User: The target is 7,8-dihydroneopterin aldolase from Acetobacteraceae.

Target sequence: MVAATPPGGPLMPHSGSEAGLRRVFIRRLSVAARLGIYPQEQQLAQRVFIDLELLVTEGDSAGGIGADRLDRVVDYAAAAELARQEATRGHTALAETLAERIAARLLESDPRIRQVEVTVEKPDILADAAGVGVTVTRCAM

Starting minibinder: MTEEEMRERLSFQIGRILVLTAAHFAGDRELEAAARRAVRRRDTRELARLAVELLEYEYPENPELNEYLKEFIRAQGLD

Predicted starting complex, target first:
Amino acid sequence: MVAATPPGGPLMPHSGSEAGLRRVFIRRLSVAARLGIYPQEQQLAQRVFIDLELLVTEGDSAGGIGADRLDRVVDYAAAAELARQEATRGHTALAETLAERIAARLLESDPRIRQVEVTVEKPDILADAAGVGVTVTRCAM
Amino acid sequence: MTEEEMRERLSFQIGRILVLTAAHFAGDRELEAAARRAVRRRDTRELARLAVELLEYEYPENPELNEYLKEFIRAQGLD
Repeated sequence: MVAATPPGGPLMPHSGSEAGLRRVFIRRLSVAARLGIYPQEQQLAQRVFIDLELLVTEGDSAGGIGADRLDRVVDYAAAAELARQEATRGHTALAETLAERIAARLLESDPRIRQVEVTVEKPDILADAAGVGVTVTRCAM
Repeated sequence: MTEEEMRERLSFQIGRILVLTAAHFAGDRELEAAARRAVRRRDTRELARLAVELLEYEYPENPELNEYLKEFIRAQGLD
């Protein structure tokens, strides 16, 4: 008959709990963007494909089904619109720069976003290839 | 390279990205396939012919495409 002794120790460090991560994605968002260094790329918008992959805190109770409400999730329509706005704001010389700007804006837009992967593809600029592009990954600080 | 050769190369590059872009947003798979064939053949004249067909589409999210298509068609003498 020995009662268990409760643990005695220093105060727990201040930390938030994570409910887990959810992957939110947009595939092949099509925009007409002025992207690239060639003369035709500076004069004309070209079709550009953007893929987004967001790792997002779930915020749900462990093992449960969260409320069926938009405000508890990251809105993929808002993420897509942010990417579209960045891609069409004006001429961007490098696909890397556009991808980096989109990732930074997404991370700034919602603290629940922990990681962003952005792929920017130019399907038409290299005639002998199905497309060329870059993928950028950025994590929240 | 001569001035004429540089102009012809730029015309092809303009036609390639313009016609493929317009065909994509028009949602016409047959025109997109035809544009890709013209690109493989480096056939700027055929790209301009396809641009004429693409003028019949509406581009509500990209309204500037119509003006670019008209300019390209005019530059190729098909207006």

Structures and binding changes are computed, not measured, with each variant judged by how a prediction model scores its interface.

What happens when the binder carries p.Leu20Val and p.Asn62Ile?

Model: Predicted affinity falls. In the parent sequence, Leu20 rests against target Asp124, and the loop residue Asn62 against target Ala32. Both replacements are branched close to the backbone and may fit less well, but the model cannot place this design reliably, and neither mutation can be singled out.

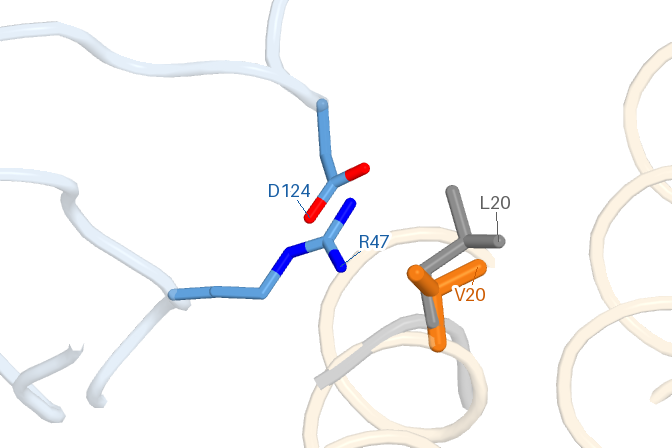
Binder p.Leu20Val is shown near target Arg47 and Asp124, with the old side chain gray, the new one orange and target residues blue. Dashes in these pictures mark polar contacts in a single prediction; the description keeps to bonds found in a majority of the models.

User: What about p.Leu18Val with p.Asn62Met?

Model: This design is expected to be a weaker binder. Leu18, on the binder's first helix, only grazes target Leu44, and valine shortens its reach. Methionine puts a longer, nonpolar chain where Asn62 meets target Ala32. The new contacts are uncertain, and the parent sequence stays.

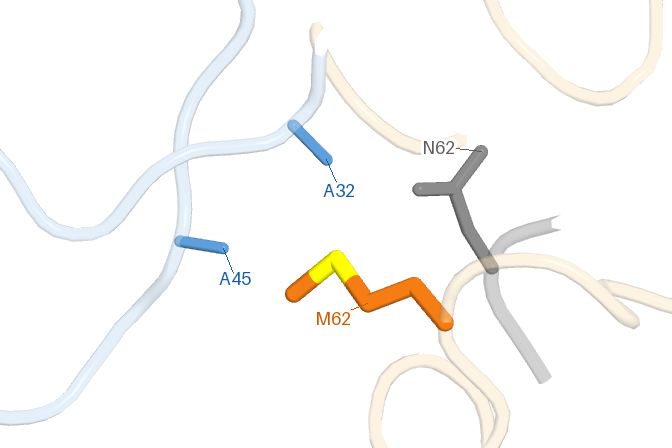
Binder p.Asn62Met appears with target Ala32 and Ala45.

User: How do p.Leu18Arg and p.Tyr68Leu fare?

Model: They are predicted to impair binding greatly. Binder Leu18 brushes target Leu44, and Tyr68, on the fourth helix, packs against it. No dependable pose emerges, but adding a charge beside that hydrophobic residue while removing an aromatic partner is plausibly unfavorable.

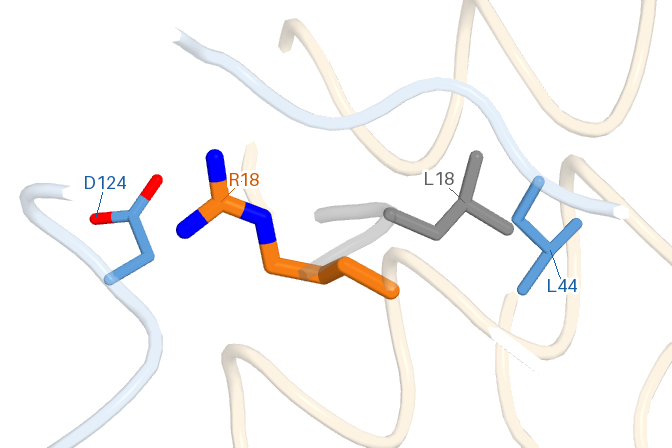
Binder p.Leu18Arg is drawn with target Leu44 and Asp124.

User: And p.Ile17Met together with p.Arg36Phe?

Model: The pair is inferior by the score. Binder Ile17 touches target Gln40, Leu44, Gln46 and Asp124. Arg36, on the binder's second helix, forms a salt bridge with target Asp124 but lies near the positive target Arg47. Phenylalanine would remove both attraction and repulsion, while methionine is more flexible than isoleucine. The docking is too uncertain to show which matters.

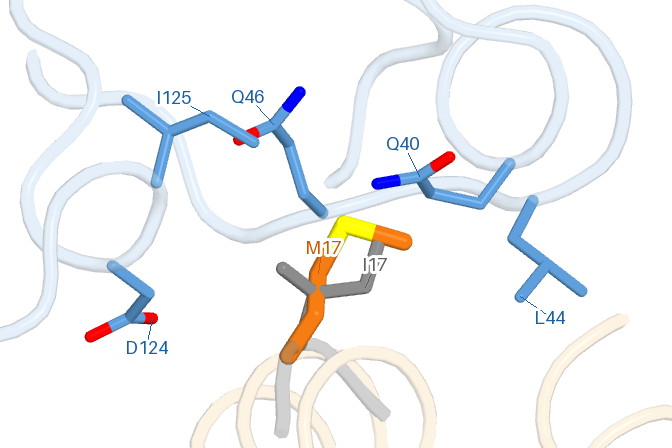
Binder p.Ile17Met is shown among target Gln40, Leu44, Gln46 and Asp124.

User: What does p.Phe25Tyr do alone?

Model: Predicted affinity falls sharply. Phe25, on the binder's first helix, lies against the target's strand residues Ser30, Val31, Ala32 and Arg47. Tyrosine adds only a hydroxyl, yet the model no longer settles on a binding mode, suggesting that this spot lacks room or a hydrogen-bond partner for it.

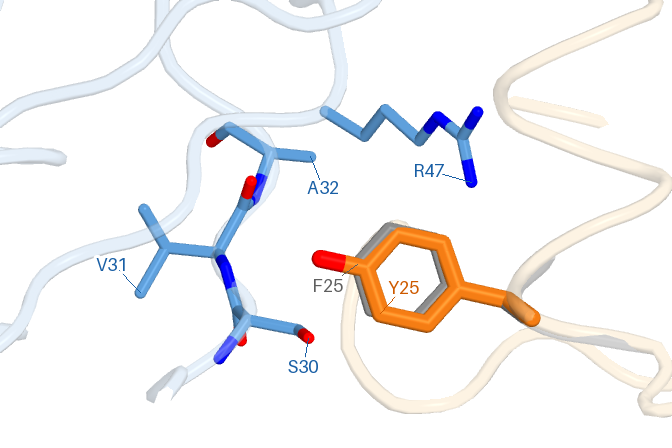
Binder p.Phe25Tyr is overlaid on the parent's pose beside target Ser30, Val31, Ala32 and Arg47.

User: What about p.Leu20Gly with p.His24Tyr?

Model: Predicted affinity rises greatly, and this design becomes the parent sequence. Like histidine, binder Tyr24 packs against target Ser30, Arg47 and Phe49, keeping the hydrogen bond to Ser30 while losing the one to Arg47. Gly20 gives up leucine's packing and only skims target Arg47 and Asp124. Binder Ile17 also leaves target Asp124, and binder Arg36 is no longer close to the like charge of target Arg47.

The larger ring may suit the strand surface, and glycine may let the helix settle better, but the credit cannot be divided.

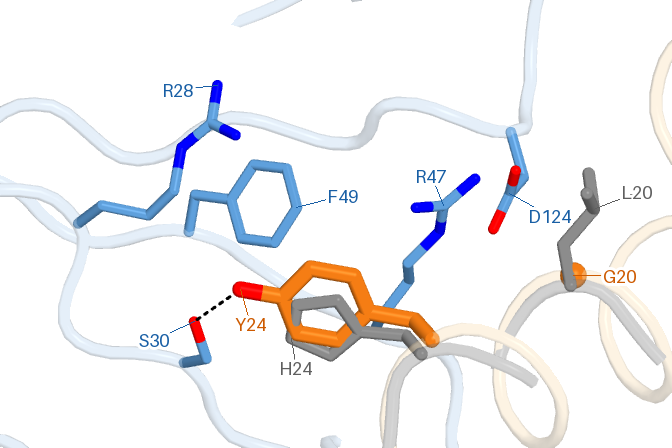
Binder p.His24Tyr and p.Leu20Gly appear with target Ser30, Arg47, Phe49 and Asp124.

User: How does p.Thr21His fare?

Model: It is far inferior by the score. Binder Thr21 contacts target Gln46 and Arg47 and hydrogen-bonds to the Arg47 backbone. A bulky ring probably cannot reproduce that short-range bond, though the design has no trustworthy pose to confirm this.

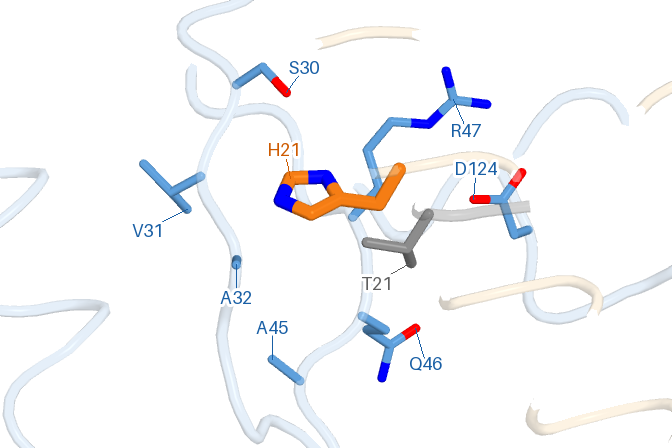
Binder p.Thr21His is drawn near target Ala45, Gln46 and Arg47.

User: And p.Tyr24Gln with p.Asn62Val?

Model: A much weaker binder is expected. Glutamine removes the binder ring that covers target Ser30, Arg47 and Phe49, while valine alters the loop touching target Ala32. Lost aromatic packing is a reasonable guess, but the mutations come together and the complex is poorly defined.

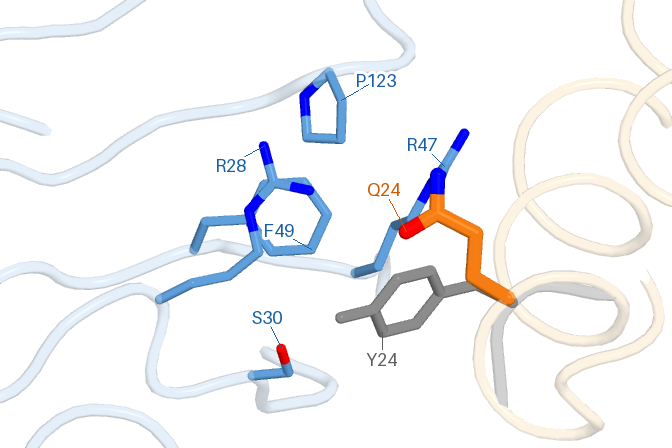
Binder p.Tyr24Gln is laid onto the parent's pose near target Ser30, Arg47 and Phe49.

User: What follows from p.Glu64Ser?

Model: Predicted affinity drops steeply. Neither glutamate nor serine at this position on the binder's fourth helix keeps a steady contact with the target, so the contacts do not explain the result.

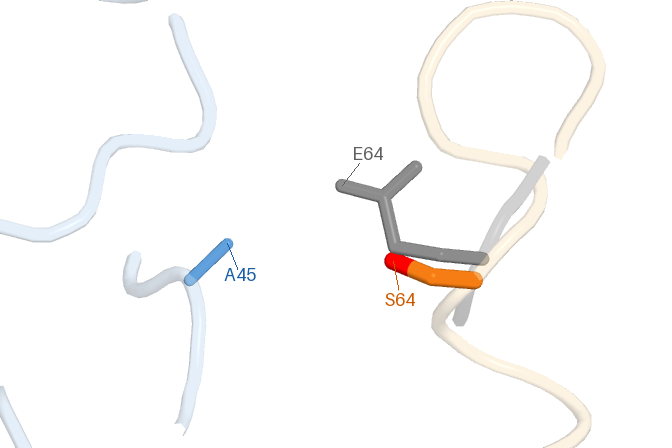
Binder p.Glu64Ser is shown with target Ala45.

User: What about p.Gly20Asp plus p.Phe25Gln?

Model: Together they are predicted to impair binding severely. Binder Gly20 lies at the edge of target Arg47 and Asp124, so aspartate could crowd them or repel Asp124. Glutamine removes the ring lying across target Ser30, Val31, Ala32 and Arg47. Both explanations are inferences, since the binder's placement is unresolved.

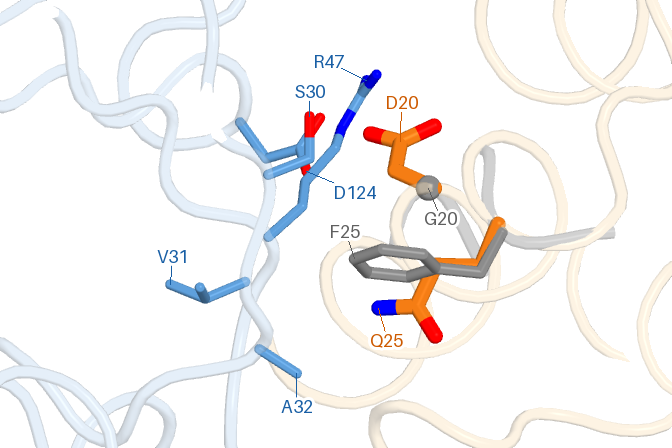
Binder p.Phe25Gln and p.Gly20Asp are superposed on the parent's pose with target Ser30, Val31, Ala32, Arg47 and Asp124.

User: How do p.Thr21Gly and p.Phe25Met compare with the parent sequence?

Model: By the score, they are greatly inferior. Glycine lacks the hydroxyl that binder Thr21 offers the target Arg47 backbone, and may loosen the helix. Methionine stays hydrophobic but lacks the flat face of binder Phe25. The model finds no convincing arrangement for this design.

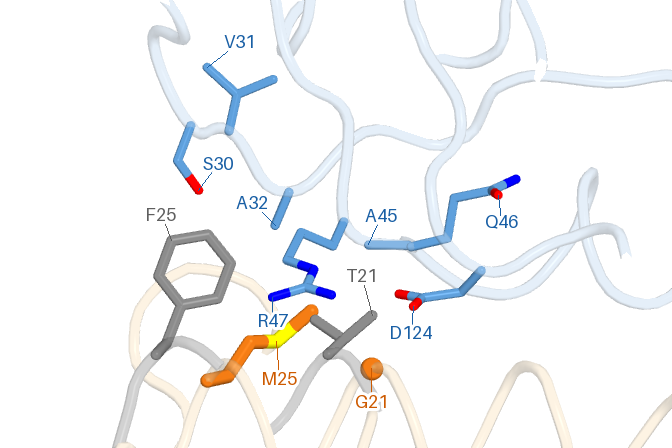
Binder p.Phe25Met and p.Thr21Gly appear beside target Ser30, Val31, Ala32, Gln46 and Arg47.

User: What happens with p.Gln13His and p.Thr21Glu?

Model: The design is expected to be a far weaker binder. In the parent sequence, Gln13 leans on target Gln40 and Thr21 sits against target Gln46 and Arg47. Glutamate is probably too long to keep threonine's bond to the target backbone, but the new contacts cannot be read reliably, and histidine may share the blame.

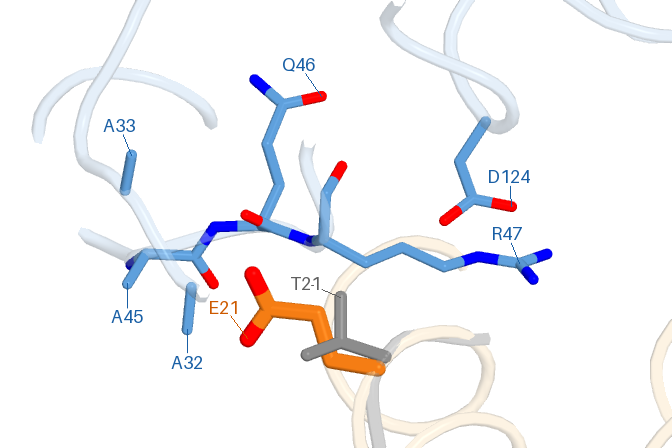
Binder p.Thr21Glu is overlaid on the parent's pose near target Ala45, Gln46 and Arg47.

User: What does p.Asn62Asp do?

Model: It is predicted to improve binding and joins the parent sequence. Binder Asp62 touches target Ala32 as asparagine does, with a similar shape but a negative charge. Elsewhere, binder Arg16 gains a hydrogen bond to the target Leu126 backbone, binder Tyr68 reaches target Gln43, and binder Phe25 loses target Ala32. The benefit may come from charge or from this small resettling, as the local contact alone does not explain it.

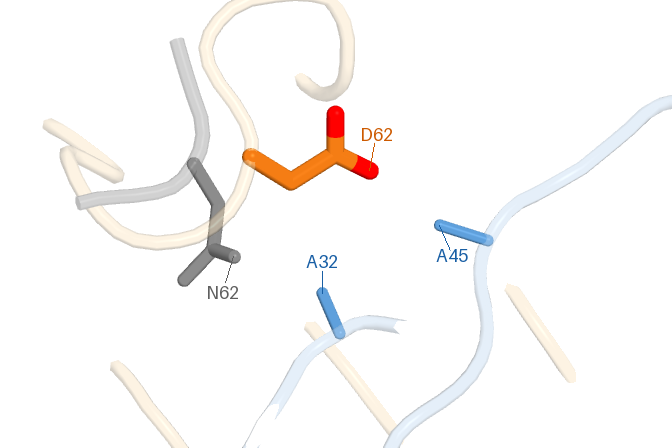
Binder p.Asn62Asp is drawn with target Ala32 and Ala45.

User: And p.Gly20Tyr?

Model: Predicted affinity falls a long way. In the current parent sequence, the backbone of Gly20 hydrogen-bonds to target Arg47, whereas Tyr20 rests on target Asp124 instead. Binder Ile17, Thr21 and Phe25 each gain packing, but binder Gln13 loses its hydrogen bond to target Gln40, and binder Arg16 loses its packing against target Asp124 and its bond to the target Leu126 backbone. The ring seems to shift the helix, at a cost the added packing does not repay.

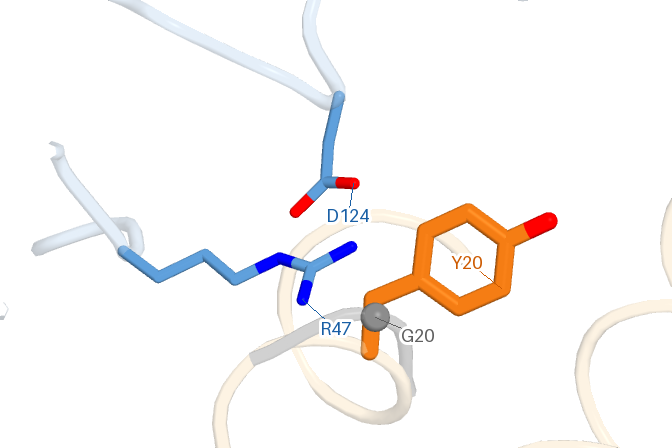
Binder p.Gly20Tyr is shown beside target Arg47 and Asp124.

User: How do p.Gln13Thr and p.Phe25Asp fare?

Model: They are predicted to impair binding heavily. Threonine may be too short to bond with target Gln40 as binder Gln13 does. Aspartate replaces the ring lying on target Ser30, Val31 and Arg47 with a small charged group. The pose is uncertain, but the result matches the other designs that give up binder Phe25.

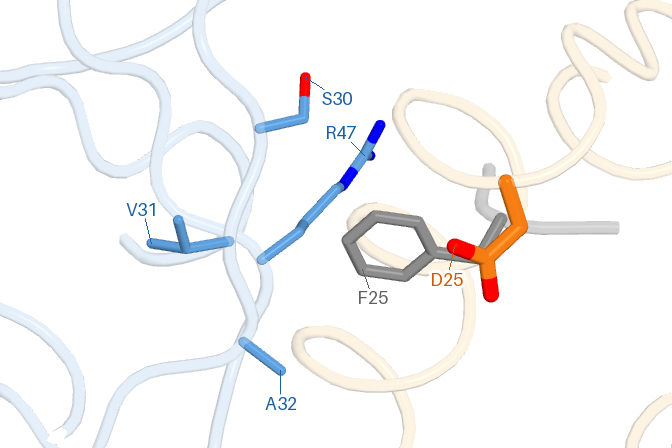
Binder p.Phe25Asp is laid onto the parent's pose with target Ser30, Val31, Ala32 and Arg47.

User: What about p.Ile17Val with p.Gly20Pro?

Model: This pair is far inferior by the score. Valine trims the binder side chain that spans target Gln40, Leu44 and Gln46. Proline tends to kink a helix, and here it falls where the binder's backbone bonds to target Arg47. Either could matter, and the model offers no clear placement.

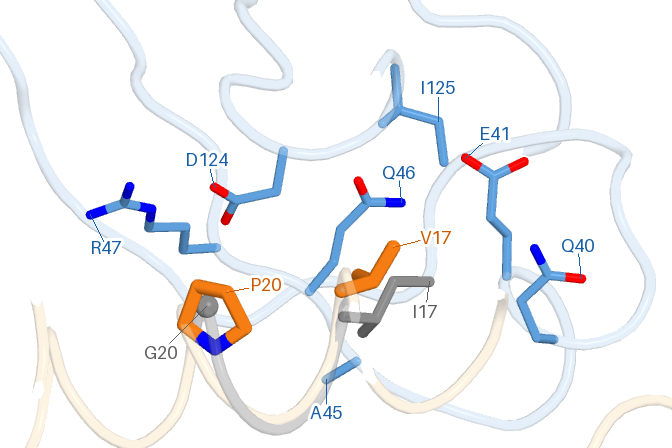
Binder p.Ile17Val and p.Gly20Pro appear with target Gln40, Gln46, Arg47 and Asp124.

User: And p.Gln13Ala with p.Tyr68His?

Model: A stronger binder is expected, and both mutations enter the parent sequence. Binder Ala13 still touches target Gln40, without the hydrogen bond, and binder His68 keeps target Leu44 while letting go of target Gln43. Binder Phe12 now meets target Ala127, and binder Phe25 regains target Ala32, which binder Asp62 leaves. Binder Arg16 loses its packing against target Asp124 and its bond to the target Leu126 backbone. The smaller side chains may let the two phenylalanines seat better, though neither mutation is tested alone.

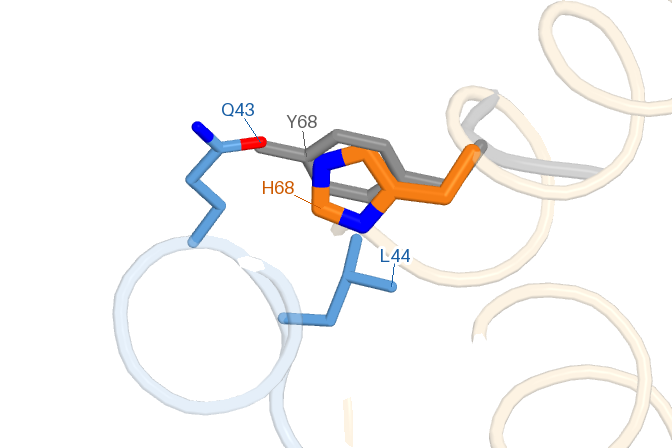
Binder p.Tyr68His is drawn with target Gln43 and Leu44.

User: What follows from p.Ile17Leu?

Model: Predicted affinity falls sharply. Binder Ile17 fits among target Gln40, Leu44 and Gln46. Leucine has the same size and is similarly hydrophobic, yet the model cannot seat the design with confidence, suggesting that the position of the branch matters.

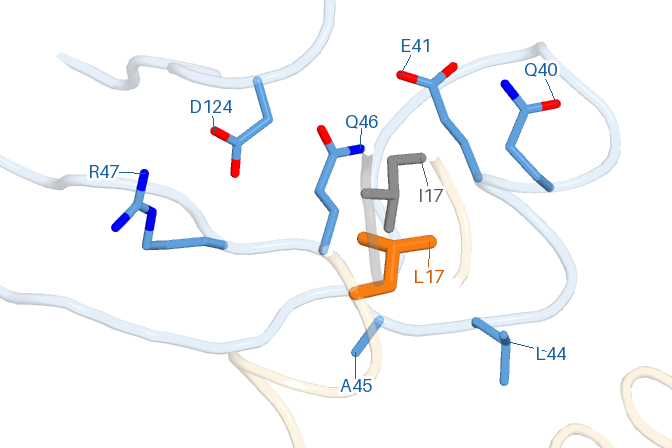
Binder p.Ile17Leu is shown among target Gln40, Leu44 and Gln46.

User: How do p.Ile14Thr and p.Arg16Leu fare?

Model: Predicted affinity is about unchanged, and the parent sequence stays. Binder Ile14 packs against target Leu44, while threonine only brushes target Gln40 and Leu44. Binder Arg16 bonds to the backbone of target Asp124 and Ile125 and touches target Ala127, while leucine simply rests on Asp124. The new packing may offset the losses, or the lost contacts may contribute little.

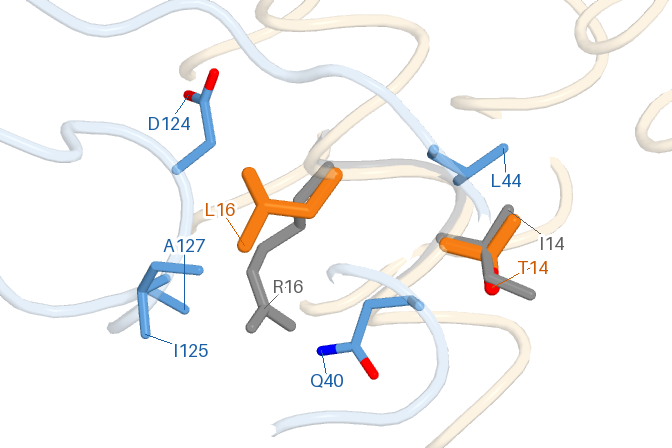
Binder p.Arg16Leu and p.Ile14Thr appear with target Gln40, Leu44, Asp124, Ile125 and Ala127.

User: Which design ranks highest overall, and what does this target want from a binder?

Model: The best design carries p.Gln13Ala, p.Leu20Gly, p.His24Tyr, p.Asn62Asp and p.Tyr68His. It is far superior to the start by the score, and its interface is predicted with confidence.

Final sequence: MTEEEMRERLSFAIGRILVGTAAYFAGDRELEAAARRAVRRRDTRELARLAVELLEYEYPEDPELNEHLKEFIRAQGLD

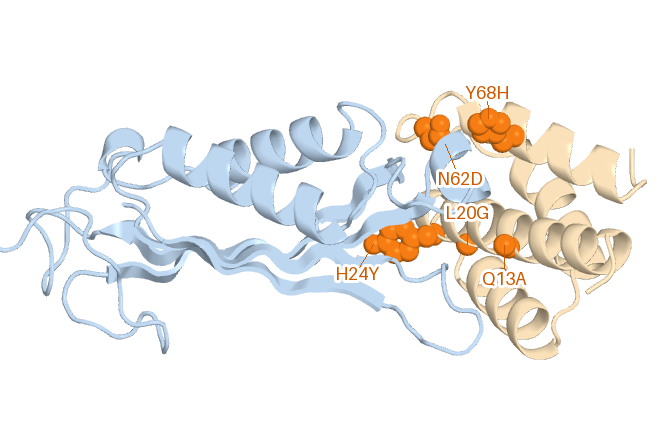
The whole final complex shows the target in pale blue and the binder in pale orange, with side chains that differ from the start as orange spheres.

The predictions favor an interface carried mainly by the binder's first helix. Position 17 suits isoleucine, against target Gln40, Leu44 and Gln46. Glycine at 20 and threonine at 21 both hydrogen-bond to target Arg47, glycine through its own backbone. Tyrosine at 24 covers target Ser30, Arg47 and Phe49, and phenylalanine at 25 lies across target Ser30, Val31, Ala32 and Arg47. Around this core, binder Ile14, Leu18 and His68 meet target Leu44, binder Leu10 and Ala13 meet target Gln40, and binder Phe12 and Val39 meet target Ala127. Binder Asp62 and Glu64 are also favored, for reasons their own contacts leave unclear, while positions 14 and 16 tolerate the one paired change tried.

The predictions argue against bulky side chains at binder positions 20 and 21, against giving up the rings at 24 and 25, and against even conservative swaps at 17 and 25, where exact shape appears to count.